Designing a minibinder for a glyoxalase-like protein

A tryptophan sits on a short helix of the target, a glyoxalase-like domain-containing protein from Pseudonocardia, amid loops and strands rich in acidic residues, arginines and threonines. An 85-residue minibinder meets this site mainly with its own strands. Every structure here is a computed model, and every binding outcome is a prediction drawn from those models rather than a measurement.

Target sequence: MRWLTLLTGDPEALDARITEDLGLSRCSFEAELEGFGVSSAIYPLGTDRFLEVCAPVRSGTSAARRLERAGDGLYMVILQVGDLDGQRERLAEHGIRVVAEFDRPQTRGRWASLHLHPADTGAALLSLDVSDPPEDFTVVEGPWWEHVRTDVVTDLLGLEIAAPGERWSAATGAEPDGDTLRLDDATITFHDGPTTVLLAGPEDRDLRLGGVEFRVRRNTVAS

Starting binder sequence: SLIDEIEAALDDKDEVIEILKERYGEPKEVEKPGLTIYRFENDDKDTTAILKPITNTEQNTSLYTVVVKDKDGKVLFKKFKQLKR

Predicted structure:
């Protein structure tokens, strides 16, 4: 699990909350992201993950309509995979539409992505991404590492979301264990409660911002 | 175990690198300004390791991450250590 995107109507207020309450530093800002009609702010989340904040900058876009309908909340989840070809076959078998595709060189290496139709998965736009080298998320340009802050958050551990677990299992290729998908480096738990982002950090902390709950736990993770 | 050795040496990045070299051999390196990736792998081993030193020139700090994965890519161990403040 590489990346979470929050959608907000007030990106300046959310930036203040992220920097003050999560102790994060913004590494990137785009006033309008490549014709998507949203602004984009990116924060390193731990040492190798990312939090993004988007806000609509044009009316009538899909992001603007989603914000009007549901308010602030989780908008996108990026999962890193080893390749895209095996993903395409599984997605087609389960009737999960690919609505956008990217494959391009970045300054530090190749990046490629499949954006899944959010109506076919529910809860968020899922993206399946390849990065080369796989240990660096090359879609994020440098020097993002200058903005790593670990005083409050040290890692992203997973999500609790109200979504159809069988659809997310099909989209990810991960086998369910009850109400949980166990990824290589994170968990996704399906429940009827609030969207909750699970974080590791030096001290326990519960807070709400950007329309989602954040649960920081003092844990070296499953050893 | 490998994980116990890494954890005991965690305050010394160069010692962790030597532990990993002894187990896997010489790493493959990807060098970038402020971000280097050491990939430790060996066909005779059922695990791989990744070590990433990160330099933050704005804060005059450095840290590194170390990750051990099984043959399926599942994370068995992940730690970071801040080396300079």

Each variant makes substitutions in the working design, the best binder so far, and is compared with it.

What happens with N56Y, on the binder's third strand?

Result: N56Y is predicted to weaken binding and is not kept. The asparagine hydrogen-bonds to the backbone of target E146, whereas tyrosine bonds to that of V148 and spreads over target W145, E146 and V148. Binder L35 loses target W145, and binder T57 and E58 lose backbone hydrogen bonds to target E146, suggesting that the ring unsettles its neighbours.

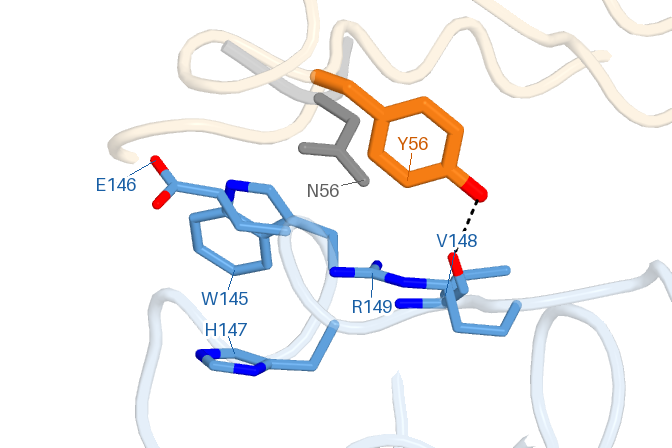
N56Y is shown with the old side chain in gray, the new one in orange and target residues, including W145, E146 and V148, in blue. Each close-up shows one of several predicted models, with close polar atoms joined by dashes; a bond that most other predictions lack is treated as absent in the text.

How does R39E, on the second strand, fare?

Result: This substitution is predicted to be deleterious, so arginine stays. Its salt bridge to target E135 gives way to a glancing contact between acids. Binder K69 picks up a bridge to that target residue, apparently without making up for the charge reversal.

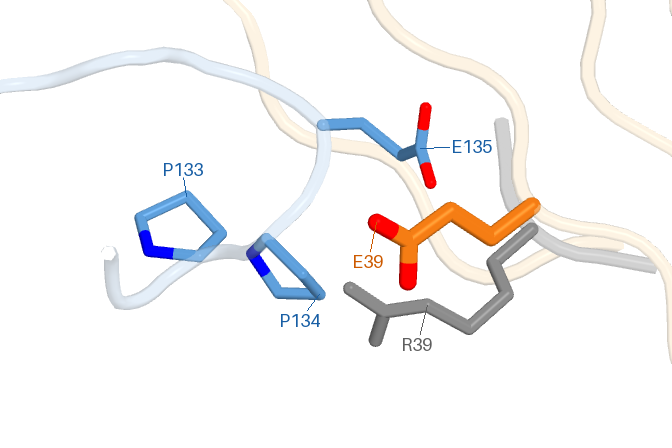
R39E is shown with target P133, P134 and E135.

What about I54V+D72E, on the third strand and in a loop?

Result: Weaker binding is predicted, and the pair is dropped. Valine keeps isoleucine's contact with target W145 and adds T47 and V148, while either acid at binder position 72 only grazes target D184. Losses elsewhere, including the salt bridge from binder K52 to target D48, may contribute, but neither substitution can be singled out.

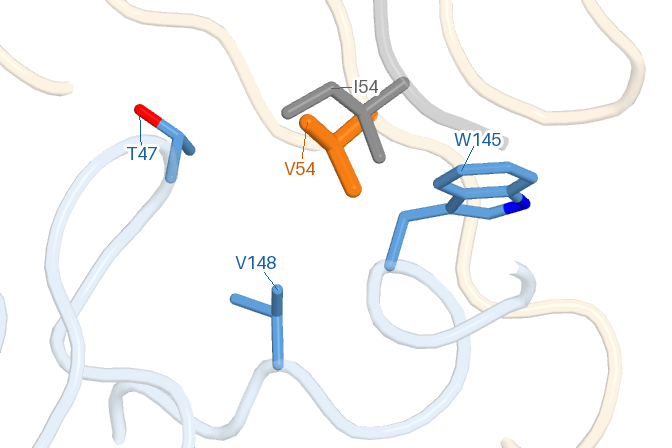
I54V is shown with target T47, W145 and V148.

What follows from I37K+T57N, on the second strand and in a loop?

Result: The pair is predicted to be strongly deleterious and is set aside. In the working design, I37 rests against target E135 and binder T57 hydrogen-bonds to target E146. The variant cannot be placed reliably on the target, so there are no new contacts to explain the outcome.

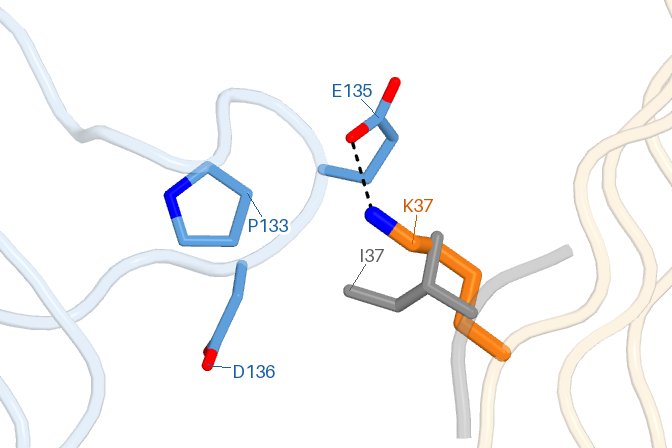
I37K is shown with target P133, E135 and D136.

What does K79E do on the fifth strand?

Result: It is predicted to be neutral and is not adopted. Neither lysine nor glutamate holds a lasting contact with the target, which probably explains why this charge reversal is tolerated.

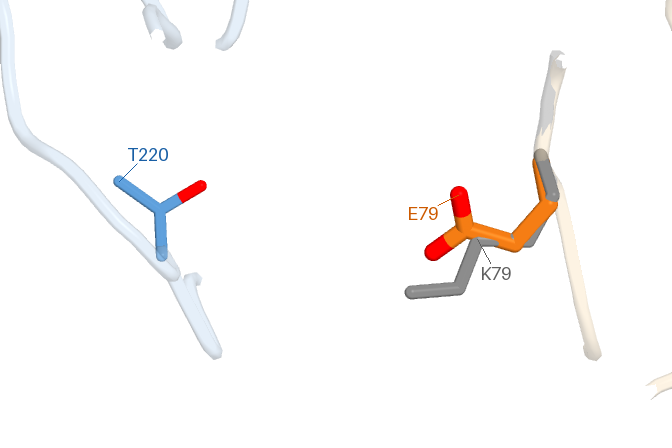
K79E is shown with target T220.

How does the loop substitution V75Y compare?

Result: Predicted binding is about the same, and valine stays. Both residues lie against target D185 and form a backbone-to-backbone hydrogen bond with target D184, an interaction that needs no particular side chain.

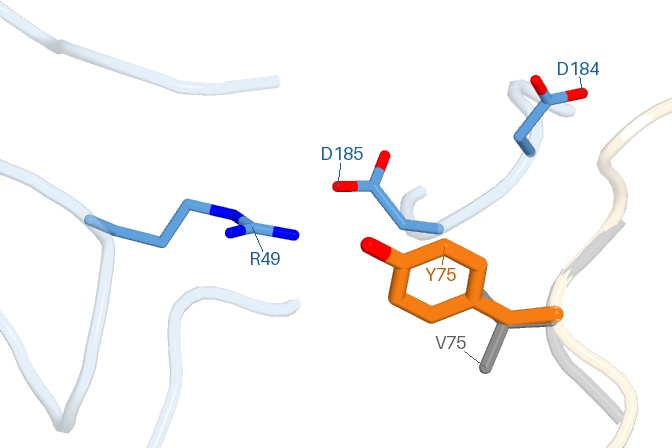
V75Y is shown with target R49, D184 and D185.

What comes of R39L+K78Q, on the second and fifth strands?

Result: Binding is predicted to weaken greatly, and both are discarded. Leucine touches target E135 but cannot replace arginine's salt bridge. Glutamine gives up lysine's bridges to target D48 and D155, only brushing R49 and D155, and binder V75 loses its hydrogen bond to target D184. Removing positive charge opposite these acids is a likely cause, though each substitution's share is unknown.

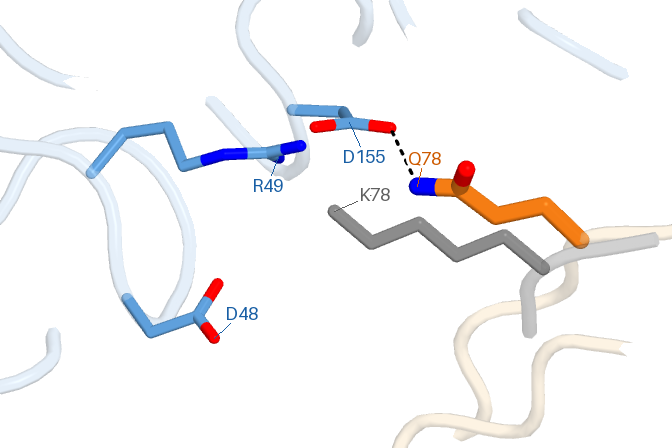
K78Q is shown with target D48, R49 and D155.

And R39S+F80N, on the same strands?

Result: A large loss of binding is predicted, so the working design stands. Serine loses arginine's hold on target E135. The phenylalanine ring covers target T47, T150 and T154, whereas asparagine offers only a hydrogen bond to the T154 backbone. Both the lost charge pairing and the lost packing may matter.

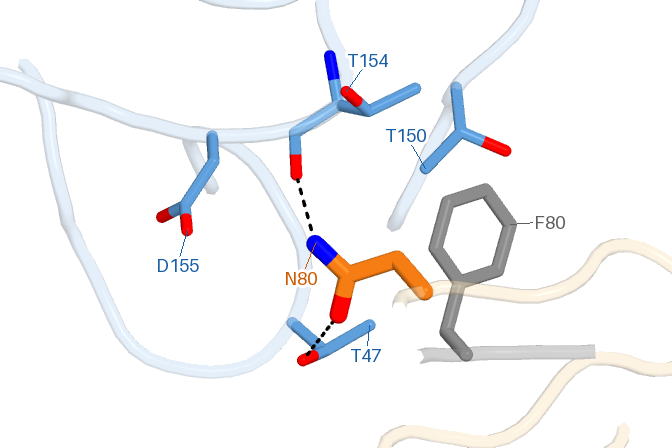
F80N is shown with target T47, T150, T154 and D155.

What is the effect of K32Q+L63S, on the first and fourth strands?

Result: This variant is predicted to weaken binding sharply and is not kept. Glutamine preserves lysine's packing and hydrogen bond with target R108, but serine loses leucine's contact with target T47. Binder I54 also parts from target W145. Reduced nonpolar contact is a plausible cause, although the substitutions are not tested separately.

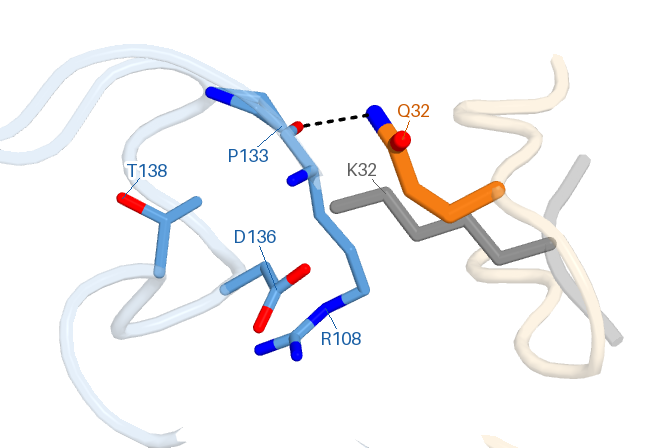
K32Q is shown with target R108, P133 and D136.

How does E58H, in the loop after the third strand, turn out?

Result: It is predicted to be deleterious, and glutamate remains. Histidine leans on target E146 and removes a close approach of negative charges, but the backbone hydrogen bond to that residue disappears. The bond may be worth more than the relief from repulsion.

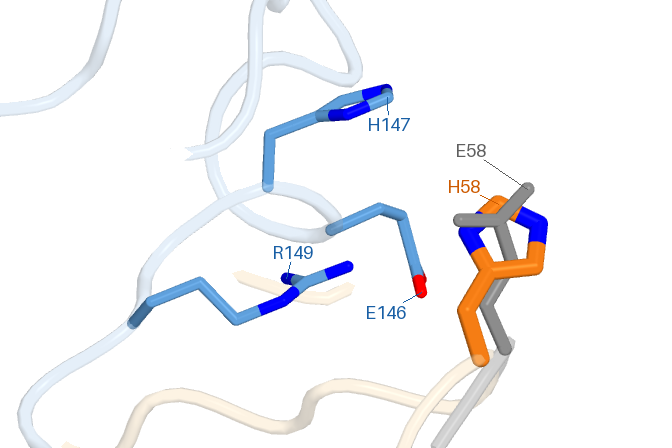
E58H is shown with target E146, H147 and R149.

What happens with K32N+I54Y, on the first and third strands?

Result: The pair is predicted to weaken binding and is dropped. Asparagine still touches target R108 but lacks lysine's hydrogen bond to its backbone. Tyrosine keeps target W145 and adds T47, W144 and V148, while binder T57 and E58 lose their backbone bonds to target E146. A wider footprint does not guarantee a better prediction.

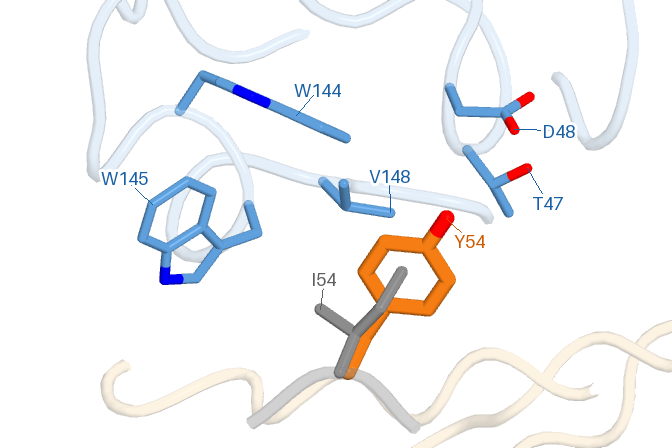
I54Y is shown with target T47, W144, W145 and V148.

What does K32Y do on the first strand?

Result: K32Y is predicted to strengthen binding and joins the working design. Tyrosine gives up lysine's hydrogen bond to the backbone of target R108, but lies against both R108 and W145. An aromatic ring suits the flat faces of arginine and tryptophan, which may explain the gain. Binder T65 and Q82 also gain hydrogen bonds to target T47 and T150, respectively, although binder K52 loses its salt bridge to target D48.

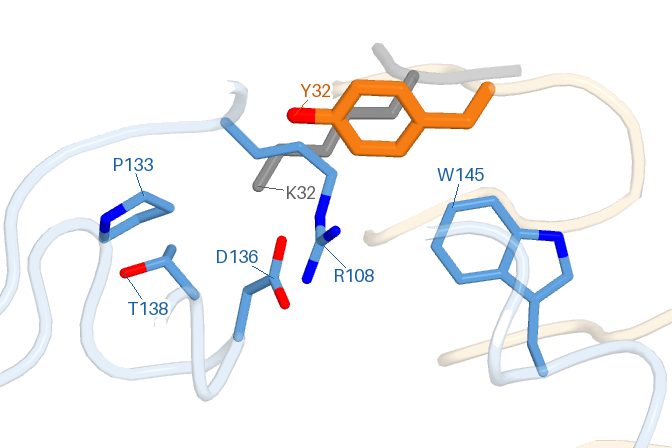
K32Y is shown with target R108, D136 and W145.

How does Q59R+F80H, in a loop and on the fifth strand, fare?

Result: The pair is predicted to be beneficial and is carried forward alongside K32Y. Histidine keeps phenylalanine's contacts with target T150 and T154 and adds a hydrogen bond to T150. Arginine stays against target R149, but trades glutamine's hydrogen bond for a close approach of like charges. Binder I54 also reaches target V148. A polar ring among threonines is a plausible advantage, yet the credit belongs to the pair.

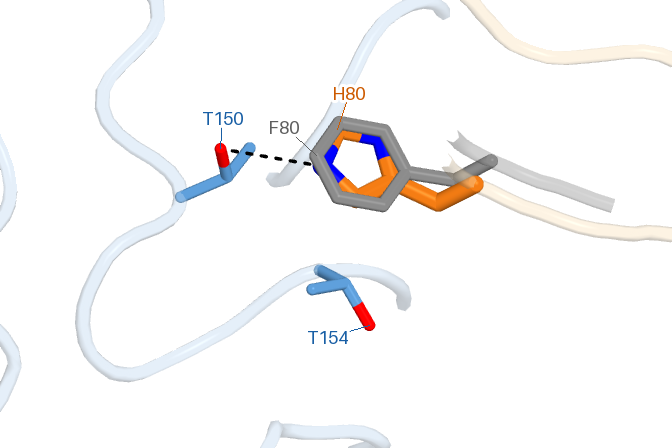
F80H is shown with target T150 and T154.

What about L76I, on the fifth strand?

Result: The prediction is neutral, and leucine stays. Neither isomer engages the target steadily, and a new contact between binder K74 and target D184 brings no evident benefit.

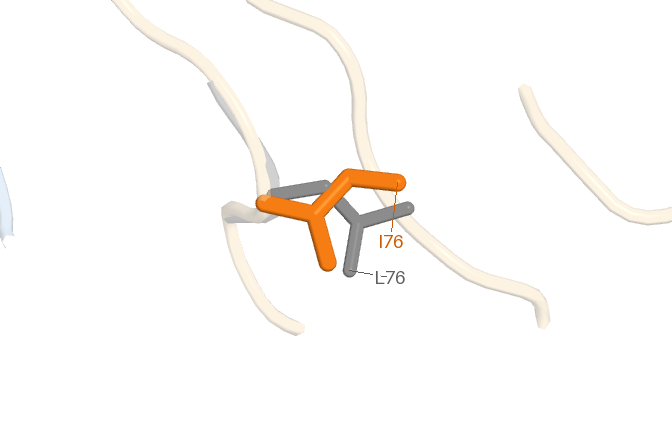
L76I is shown with no target residue near enough to draw.

What comes of the loop substitution K74R?

Result: Predicted binding is essentially unchanged, so lysine is retained. Lysine skims target D184, and arginine skims R182 and L183 as well, probably too lightly to matter.

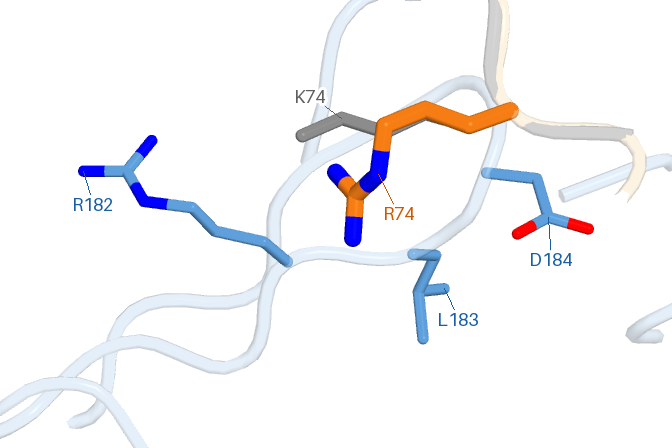
K74R is shown with target R182, L183 and D184.

The best design overall carries K32Y+Q59R+F80H. It is predicted to bind far better than the start, with a confidently modelled interface.

Final binder sequence: SLIDEIEAALDDKDEVIEILKERYGEPKEVEYPGLTIYRFENDDKDTTAILKPITNTERNTSLYTVVVKDKDGKVLFKKHKQLKR

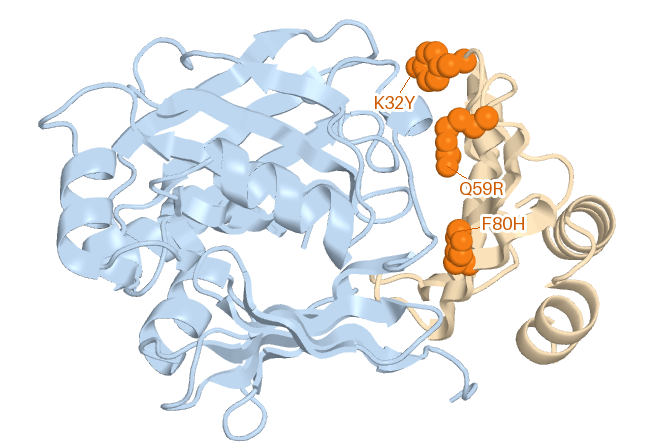
The final complex is shown with the target in pale blue, the binder in pale orange and the side chains that differ from the start as orange spheres.

Against this target, the predictions favor a sheet that combines nonpolar packing with well-placed positive charge. Around target W145, they favor tyrosine at binder position 32, which also meets target R108, alongside the aliphatic binder residues L35 and I54. Binder L63 adds nonpolar contact with target V148, and binder I37 and I50 flank target E135. Opposite the acids, they favor basic side chains: binder R39 for target E135 and, on evidence from a paired substitution only, binder K78 for target D48 and D155. The target's threonines appear to suit a ring at binder position 80, histidine in the best design, supported by hydrogen bonds from binder T65 and Q82.

The predictions disfavor an acid at binder position 39, tyrosine at 56 and histidine at 58. Paired substitutions also suggest caution over resizing I54, placing lysine at 37 or putting small polar residues at 63 and 80. Binder positions 74, 75, 76 and 79, which meet the target lightly, largely through backbone or not at all, tolerate the substitutions tried without predicted gain.